Design review of a nanobody against a Globicatella PTS sugar transporter subunit IIA

The binder covers a largely helical patch, with adjoining loops, on subunit IIA of a Globicatella PTS sugar transporter. All structures and binding effects here are computed rather than measured, and may be mistaken.

Target sequence: MIGIVVTGHGEFADGIYKSFEMIAGHADNVSIVRFEDGMDLNEFHHKLNEVFTKYSNQYKGVLVLTDLLGGTPFNTSMVISQEFERVRVLTGTNLSMMIEGQLLSKVEDNVDKLANQIVEVGRLAVSFPEIIFDTDEEKVEEGI

Starting nanobody: EVQLVESGGGLVQAGGSLRLSCVASGITVEDALLAWYRQPPGNERDWVATIYDEFTYYADSVKGRFTVSRDNAKNTLYLQMNSLEPEDTATYYCWDFDSKIWGQGTLVTVSS

Modelled complex:
């Protein structure tokens, strides 16, 4: 089993988890860490380090889901992760990554494999669907 | 008071190289979590690279072309930019995560 940490600006992590919980129910292997407006970097670092340490001792790996690429949650997580062999950091977290990540975290023990799978889930969840109307097909058939 | 001052920007042809400098005062570069960001014209600031202790890491778009480094004796952060492309055109900033201080930026223009 792999532990999941969600961290982001303001209420990002709360919103992701609450939306996940509405769909999939409570998850014991998920922690959230907020980066709040005006938060001291040392305080944020300490909170992340505590969760990474706890989850590294409890699980076979830790997957960290961050919001903005290059933001403070991402950079602080990357720096702390250097002190651990099995902590991996993702960016650009969406709800599909949270849902599939938690589901697979229960049966996957290889954090690198899980990280690669969830990146793909996140990318596939982002699209601009094309609308196709049946009336255009009907008009073509009648026009013949 | 923390200050960060970028320099070394300019006009360069595609395929060229530049080295940017960020001179720090009020912090010790050796102990700091520092990053380079860039702001393309009309766009938001994008993360480029981070250095902390002996570790460096880079955005995918610059990996293998850019190198972040520091000179602790001069209290200076560097960004070596090689194989420059027109999409690298931006104002480049250094950032200190602890003090939350930006430099004033240095403009890099890459012509095709």
């Amino acid at each position: 089993m792999i532990g999941i940490v969600v961290t982001g600006h303001g209420e990002f992590a709360d919103g992701i988890y609450k939306s996940f919980e509405m769909i999939a129910g409570h998850a014991d292997n998920v922690s959230i860490v907020r980066f709040e407006d005006g938060m001291d970097l040392n305080e944020f670092h300490h909170k992340l380090n505590e969760v990474f340490t706890k989850y590294s001792n409890q699980y076979k790996g830790v997957l960290v889901l961050t919001d903005l690429l290059g933001g403070t949650p991402f950079n602080t997580s990357m720096v702390i992760s250097q002190e651990f062999e099995r902590v991996r950091v993702l960016t650009g977290t969406n709800l599909s990554m949270m849902i599939e990540g938690q589901l697979l975290s229960k049966v996957e023990d290889n954090v690198d494999k899980l990280a690669n799978q969830i990146v793909e889930v996140g990318r596939l969840a982002v699209s601009f669907p094309e609308i196709i109307f049946d009336t255009d097909e009907e008009k073509v058939e009648e026009g013949i | 008071e923390v200050q960060l001052v970028e320099s070394g920007g300019g006009l360069v042809q595609a395929g060229g190289s530049l080295r940017l400098s960020c001179v720090a005062s009020g912090i010790t570069v050796e102990d700091a979590l520092l990053a380079w960001y860039r702001q393309p014209p009309g766009n938001e600031r994008d993360w480029v690279a981070t250095i902390y202790d002996e570790f460096t890491y880079y955005a995918d778009s610059v990996k293998g072309r850019f190198t972040v480094s520091r000179d602790n004796a001069k209290n200076t952060l560097y960004l070596q930019m090689n194989s420059l492309e027109p999409e690298d055109t931006a104002t480049y900033y250094c950032w200190d995560f602890d003090s939350k201080i930006w430099g004033q930026g240095t403009l890099v223009t890459v012509s095709s």

Numbering runs sequentially along each chain, with no antibody scheme. The binder's framework residues Tyr37 and Trp47 meet the target around Gly70. Its CDR2 lies along the target's helix from Asn75 to Gln82, while CDR3 reaches the target's Thr72, Asn75 and Met39. Each variant is built from the best design so far, called the parent.

With valine in place of Leu33 and isoleucine in place of Phe55, the binder is predicted to bind far more loosely. In the parent, Leu33 in CDR1 grazes the target's Val79 and Phe55 in CDR2 rests on its Gln82. The variant has no reliable pose, and this pairing cannot show which substitution is responsible.

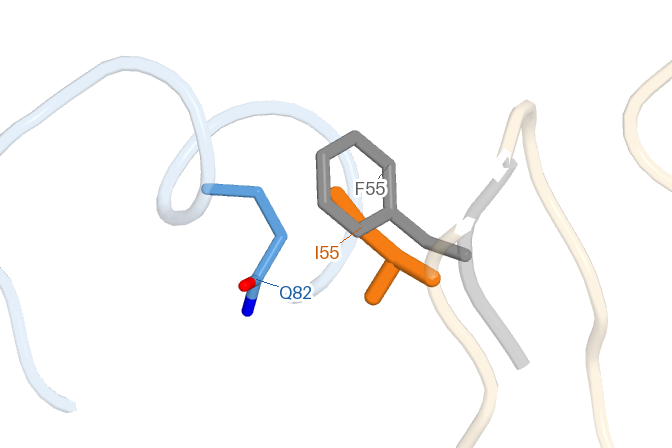
Isoleucine in place of Phe55 near Gln82, with the old side chain gray, the new one orange and target residues blue. These views use one predicted model apiece and draw its polar contacts as dashes; the discussion ignores those that don't recur across predictions.

Consider isoleucine in place of Thr28. Predicted affinity is essentially neither raised nor lowered. Neither side chain makes lasting contact with the target from this CDR1 position, so the added hydrophobic surface presumably has nothing to cover. The parent stays.

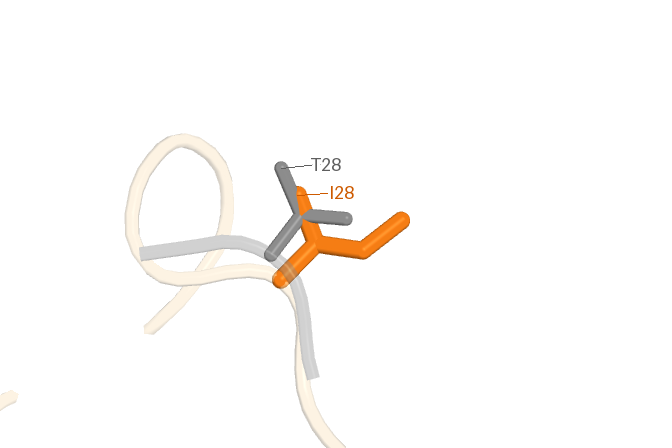
Isoleucine in place of Thr28, with no target residue close enough to draw.

With leucine in place of Phe55, modelled binding is improved. The phenylalanine lies against only the target's Gln82, whereas leucine reaches both Gln82 and Val79. A smaller, more flexible aliphatic group may fit this stretch of helix better than a flat ring. This variant becomes the parent.

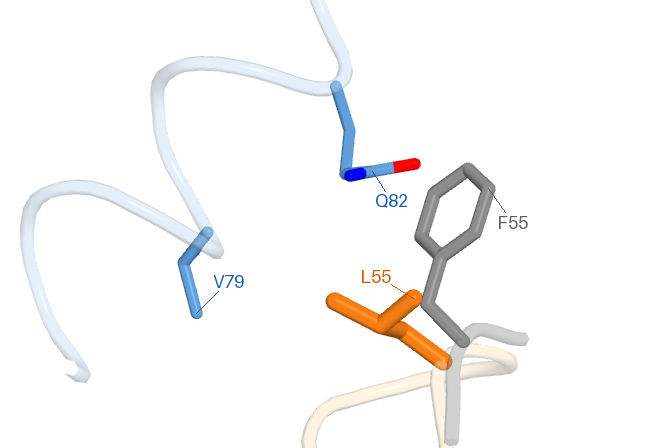
Leucine in place of Phe55, beside the target's Val79 and Gln82.

Predicted affinity with valine in place of Phe97 stands far below the parent's. The CDR3 ring sits against the target's Thr72 and Asn75, and with valine no dependable pose emerges. Valine is hydrophobic too, but probably too short to fill that space.

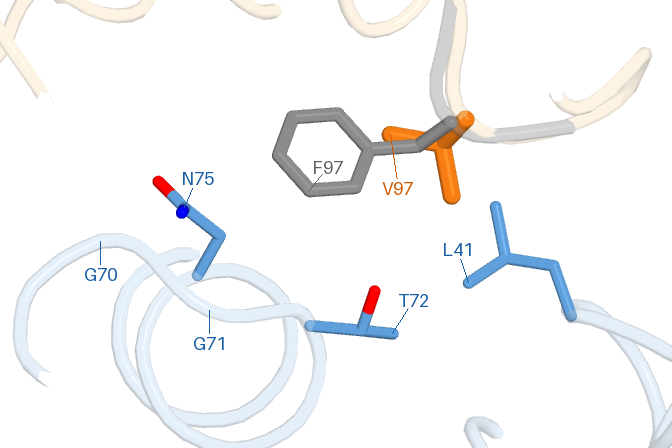
Valine in place of Phe97, overlaid on the parent's pose near the target's Leu41, Thr72 and Asn75.

The variant with alanine in place of Leu33 is computed to be a much weaker binder. It cannot be placed on the target with confidence, which leucine's slight contact with the target's Val79 hardly explains. Leu33 may instead support neighboring binder side chains.

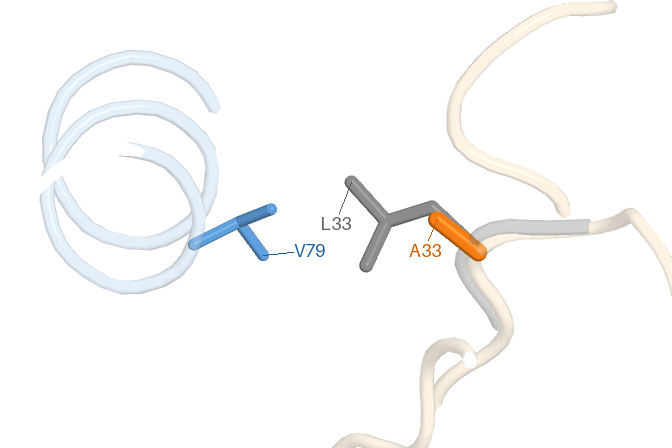
Alanine in place of Leu33, overlaid on the parent's pose near the target's Val79.

Tryptophan in place of Tyr57, with glutamine in place of Phe97, brings a large predicted impairment. In this parent, Tyr57 of CDR2 lies on the target's Phe74 and Met78 and hydrogen-bonds to the side chain and backbone of its Asn75. Tryptophan spreads onto Asn75 and Val79 but loses the backbone bond, while Gln97 keeps Thr72 and gives up Asn75. The pose shifts, and the binder's Tyr37 and Leu55 stop packing against the target's Gly70 and Val79, respectively. Broader contact at one position can thus come with losses elsewhere.

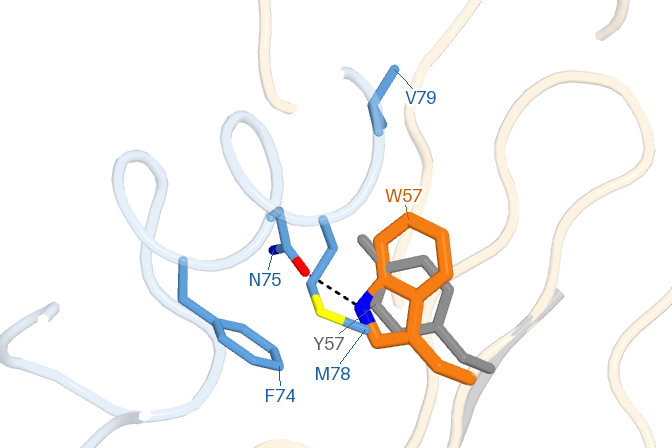
Tryptophan in place of Tyr57, by the target's Phe74, Asn75, Met78 and Val79.

With aspartate in place of Tyr52, the binder is expected to hold the target far more loosely. The CDR2 tyrosine covers the target's Val79, and the variant finds no convincing pose. A short, charged side chain is probably a poor partner for that nonpolar surface.

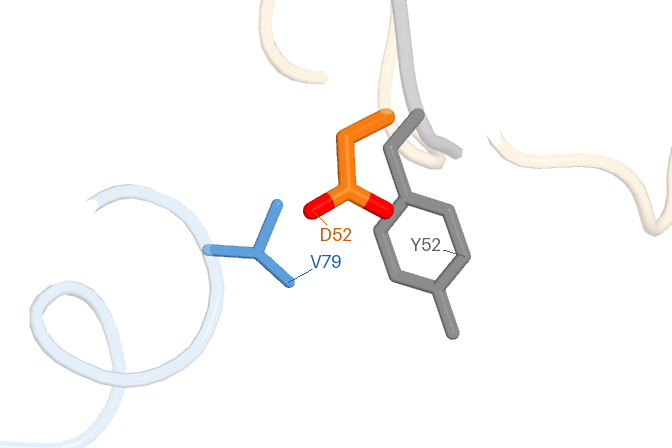
Aspartate in place of Tyr52, overlaid on the parent's pose near the target's Val79.

Consider valine in place of Leu33, this time alone. Predicted affinity is sharply lowered, with no reliable pose. Both shorter side chains tried here fare badly, suggesting that leucine's reach matters despite its marginal contact with the target's Val79. This substitution could account for the first variant's result, leaving isoleucine at position 55 unjudged.

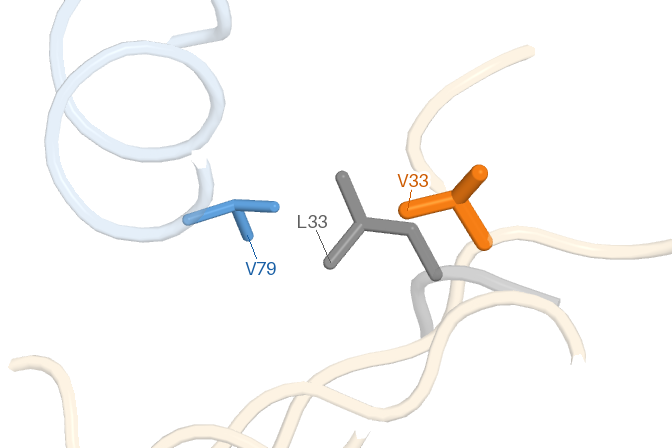
Valine in place of Leu33, near the target's Val79.

With serine in place of Tyr57, modelled binding is severely compromised, and the pose becomes uncertain. Serine keeps a hydroxyl but probably cannot carry it to the target's Asn75, and it offers almost nothing to cover the target's Phe74 and Met78.

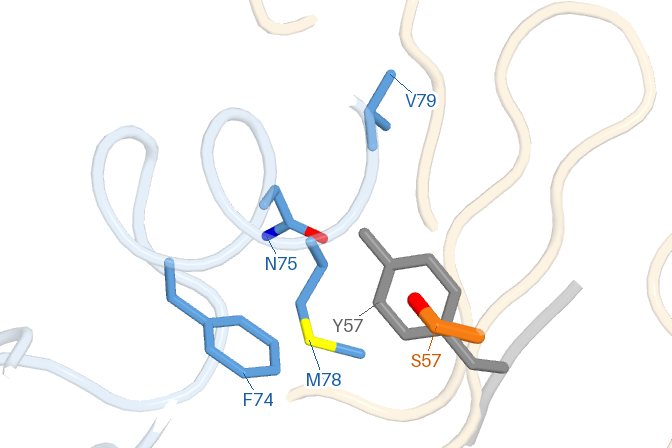
Serine in place of Tyr57, near the target's Phe74, Asn75 and Met78.

Predicted affinity with asparagine in place of Tyr57 and tyrosine in place of Phe97 stands far below the parent's. No trustworthy pose is found. Asparagine removes nonpolar bulk beside the target's Met78, and tyrosine adds a hydroxyl that may lack room near its Thr72. Either could be responsible.

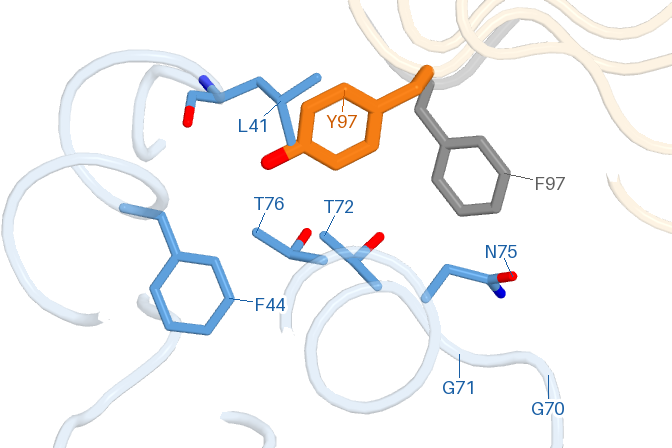
Tyrosine in place of Phe97, overlaid on the parent's pose near the target's Leu41, Thr72 and Asn75.

The variant with glutamate in place of Asp53 and tyrosine in place of Leu55 is computed to be much weaker than the parent. Neither acid at position 53 has a stable target contact. Tyr55 keeps the target's Gln82 but loses its Val79, repeating the pattern of the original phenylalanine. That points toward the ring, although the glutamate is not tested separately.

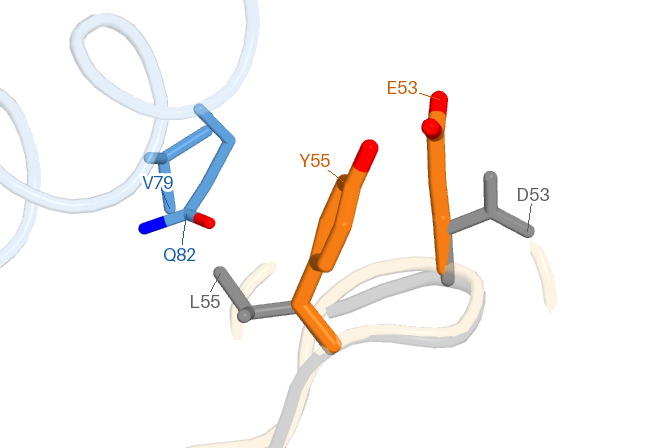
Tyrosine in place of Leu55 and glutamate in place of Asp53, with the target's Val79 and Gln82.

Tryptophan in place of Tyr52, with aspartate in place of Phe97, gives a large predicted impairment. The variant has no credible pose. Tryptophan may be too bulky over the target's Val79, and aspartate puts a charge where a ring meets its Thr72 and Asn75, but their effects cannot be separated.

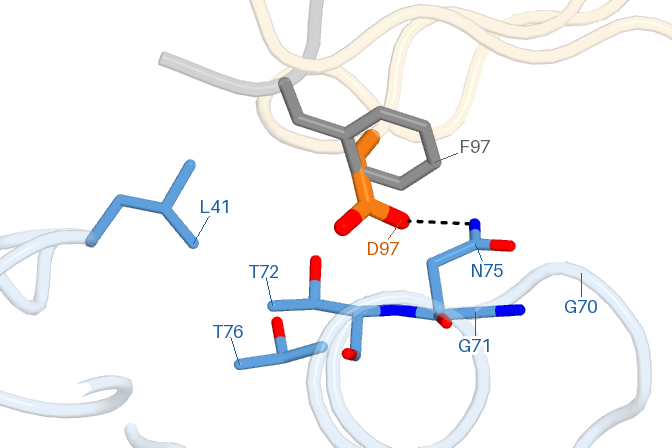
Aspartate in place of Phe97, near the target's Leu41, Thr72 and Asn75.

With methionine in place of Tyr57 and alanine in place of Asp98, the binder is predicted to bind more tightly. Methionine keeps only the contact with the target's Met78, giving up Phe74 and the hydrogen bonds to Asn75, and the binder's Tyr37 no longer packs against the target's Gly70. In CDR3, Asp98 sits near the target's like-charged Asp40, whereas alanine is neutral and brushes the target's Leu41. Relief of that repulsion may outweigh the lost contacts, though neither substitution is tested alone. Both are carried into the new parent.

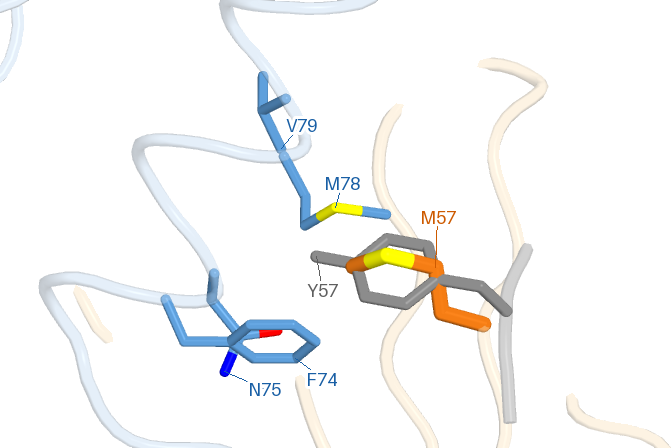
Methionine in place of Tyr57, by the target's Phe74, Asn75 and Met78.

Consider methionine in place of both Phe97 and Lys100. Predicted affinity is greatly lowered. Phe97 now touches the target's Leu41, Thr72 and Asn75, of which Met97 keeps only Thr72. Lys100 hydrogen-bonds to the backbone of the target's Met39, while Met100 cannot donate that bond and merely skims Thr72. Packing against the target's Asn75 also passes from the binder's Thr50 to its Leu33. Both CDR3 losses plausibly contribute.

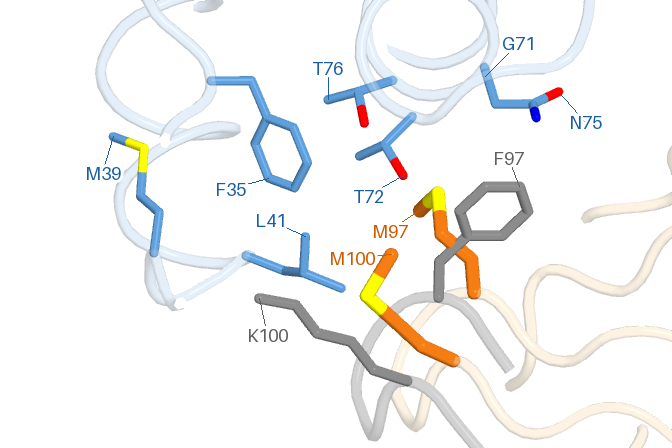
Methionine in place of Phe97 and Lys100, near the target's Met39, Leu41, Thr72 and Asn75.

With glycine in place of Ala98 and arginine in place of Lys100, modelled binding is badly compromised. The pose moves, and both the light touch on the target's Leu41 and the bond to its Met39 backbone disappear. Glycine may loosen the loop, or arginine's broader tip may not fit where lysine's does. Keeping the positive charge is not enough in this pairing.

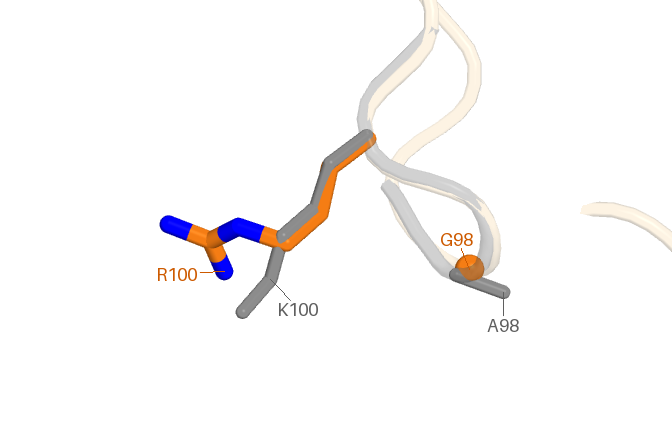
Arginine in place of Lys100 and glycine in place of Ala98, with the parent overlaid on the new pose and no target residue close enough to draw.

Predicted affinity with isoleucine in place of Thr50 and valine in place of Leu55 stands far below the parent's. No pose is well supported. Isoleucine lacks the hydroxyl with which Thr50 in CDR2 bonds to the target's Asn75, and valine may be too short to span its Val79 and Gln82. The share of each is unknown.

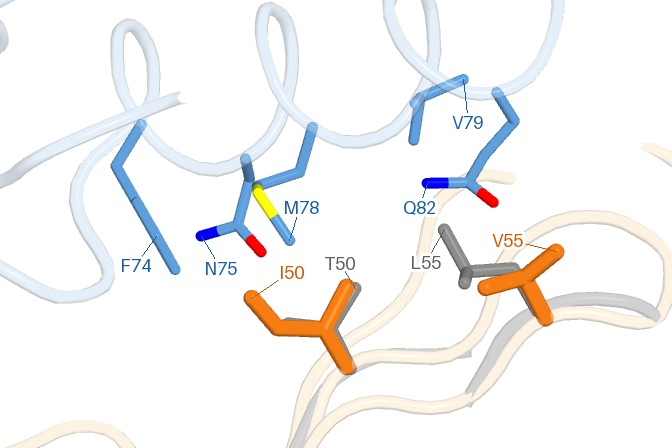
Valine in place of Leu55 and isoleucine in place of Thr50, overlaid on the parent's pose near the target's Asn75, Val79 and Gln82.

The variant with arginine in place of Phe97 is computed to be by far the weaker binder, and has no dependable pose. Arginine has length, but its charge would probably be poorly accommodated among the target's Leu41, Thr72 and Asn75.

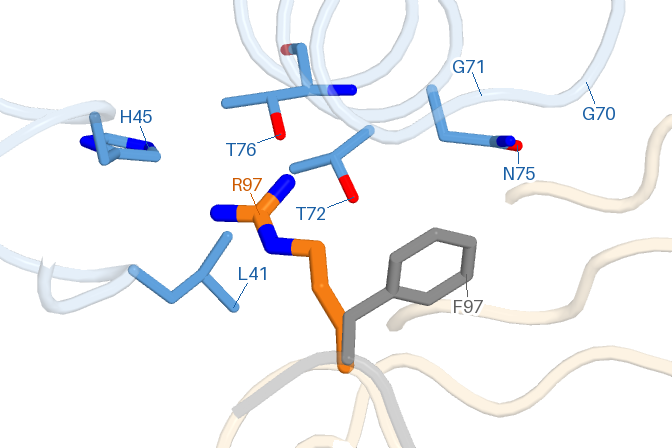
Arginine in place of Phe97, overlaid on the parent's pose near the target's Leu41, Thr72 and Asn75.

The best design overall carries leucine in place of Phe55, methionine in place of Tyr57 and alanine in place of Asp98. It is predicted to bind far better than the starting nanobody, with a confidently modelled interface.

Final sequence: EVQLVESGGGLVQAGGSLRLSCVASGITVEDALLAWYRQPPGNERDWVATIYDELTMYADSVKGRFTVSRDNAKNTLYLQMNSLEPEDTATYYCWDFASKIWGQGTLVTVSS

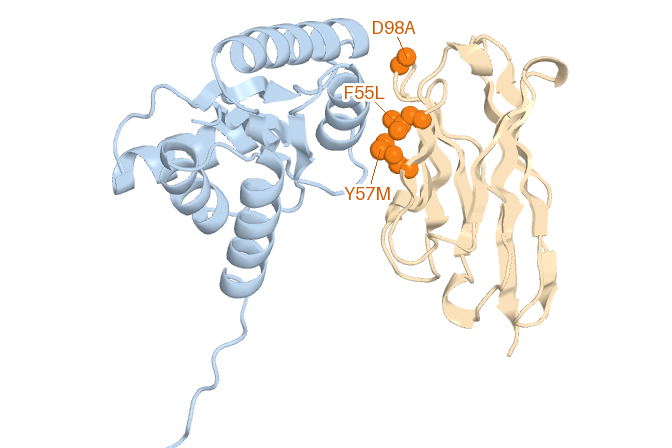
The whole final complex, with the target pale blue, the binder pale orange and the side chains that differ from the start as orange spheres.

The predictions favor well-fitted nonpolar cover along the target's helix. On the binder, that means Tyr52 over the target's Val79, Leu55 bridging its Val79 and Gln82, and a sizeable side chain such as Met57 on its Met78. Phe97 against the target's Leu41, Thr72 and Asn75 appears especially demanding, since every variant replacing it scores much worse, although only valine and arginine are tried alone. The framework's Trp47 rests on the target's Leu69, Gly70 and Phe74, and is never varied.

The favored design also keeps three hydrogen bonds, from the binder's Tyr37 to the target's Gly70 backbone, from Thr50 to its Asn75, and from Lys100 to its Met39 backbone. A small neutral residue, alanine, appears to suit binder position 98, where an acid faces the target's Asp40. The predictions argue against shortening Leu33, placing a short polar residue at 52 or 57, returning to a ring at 55, or introducing charge at 97.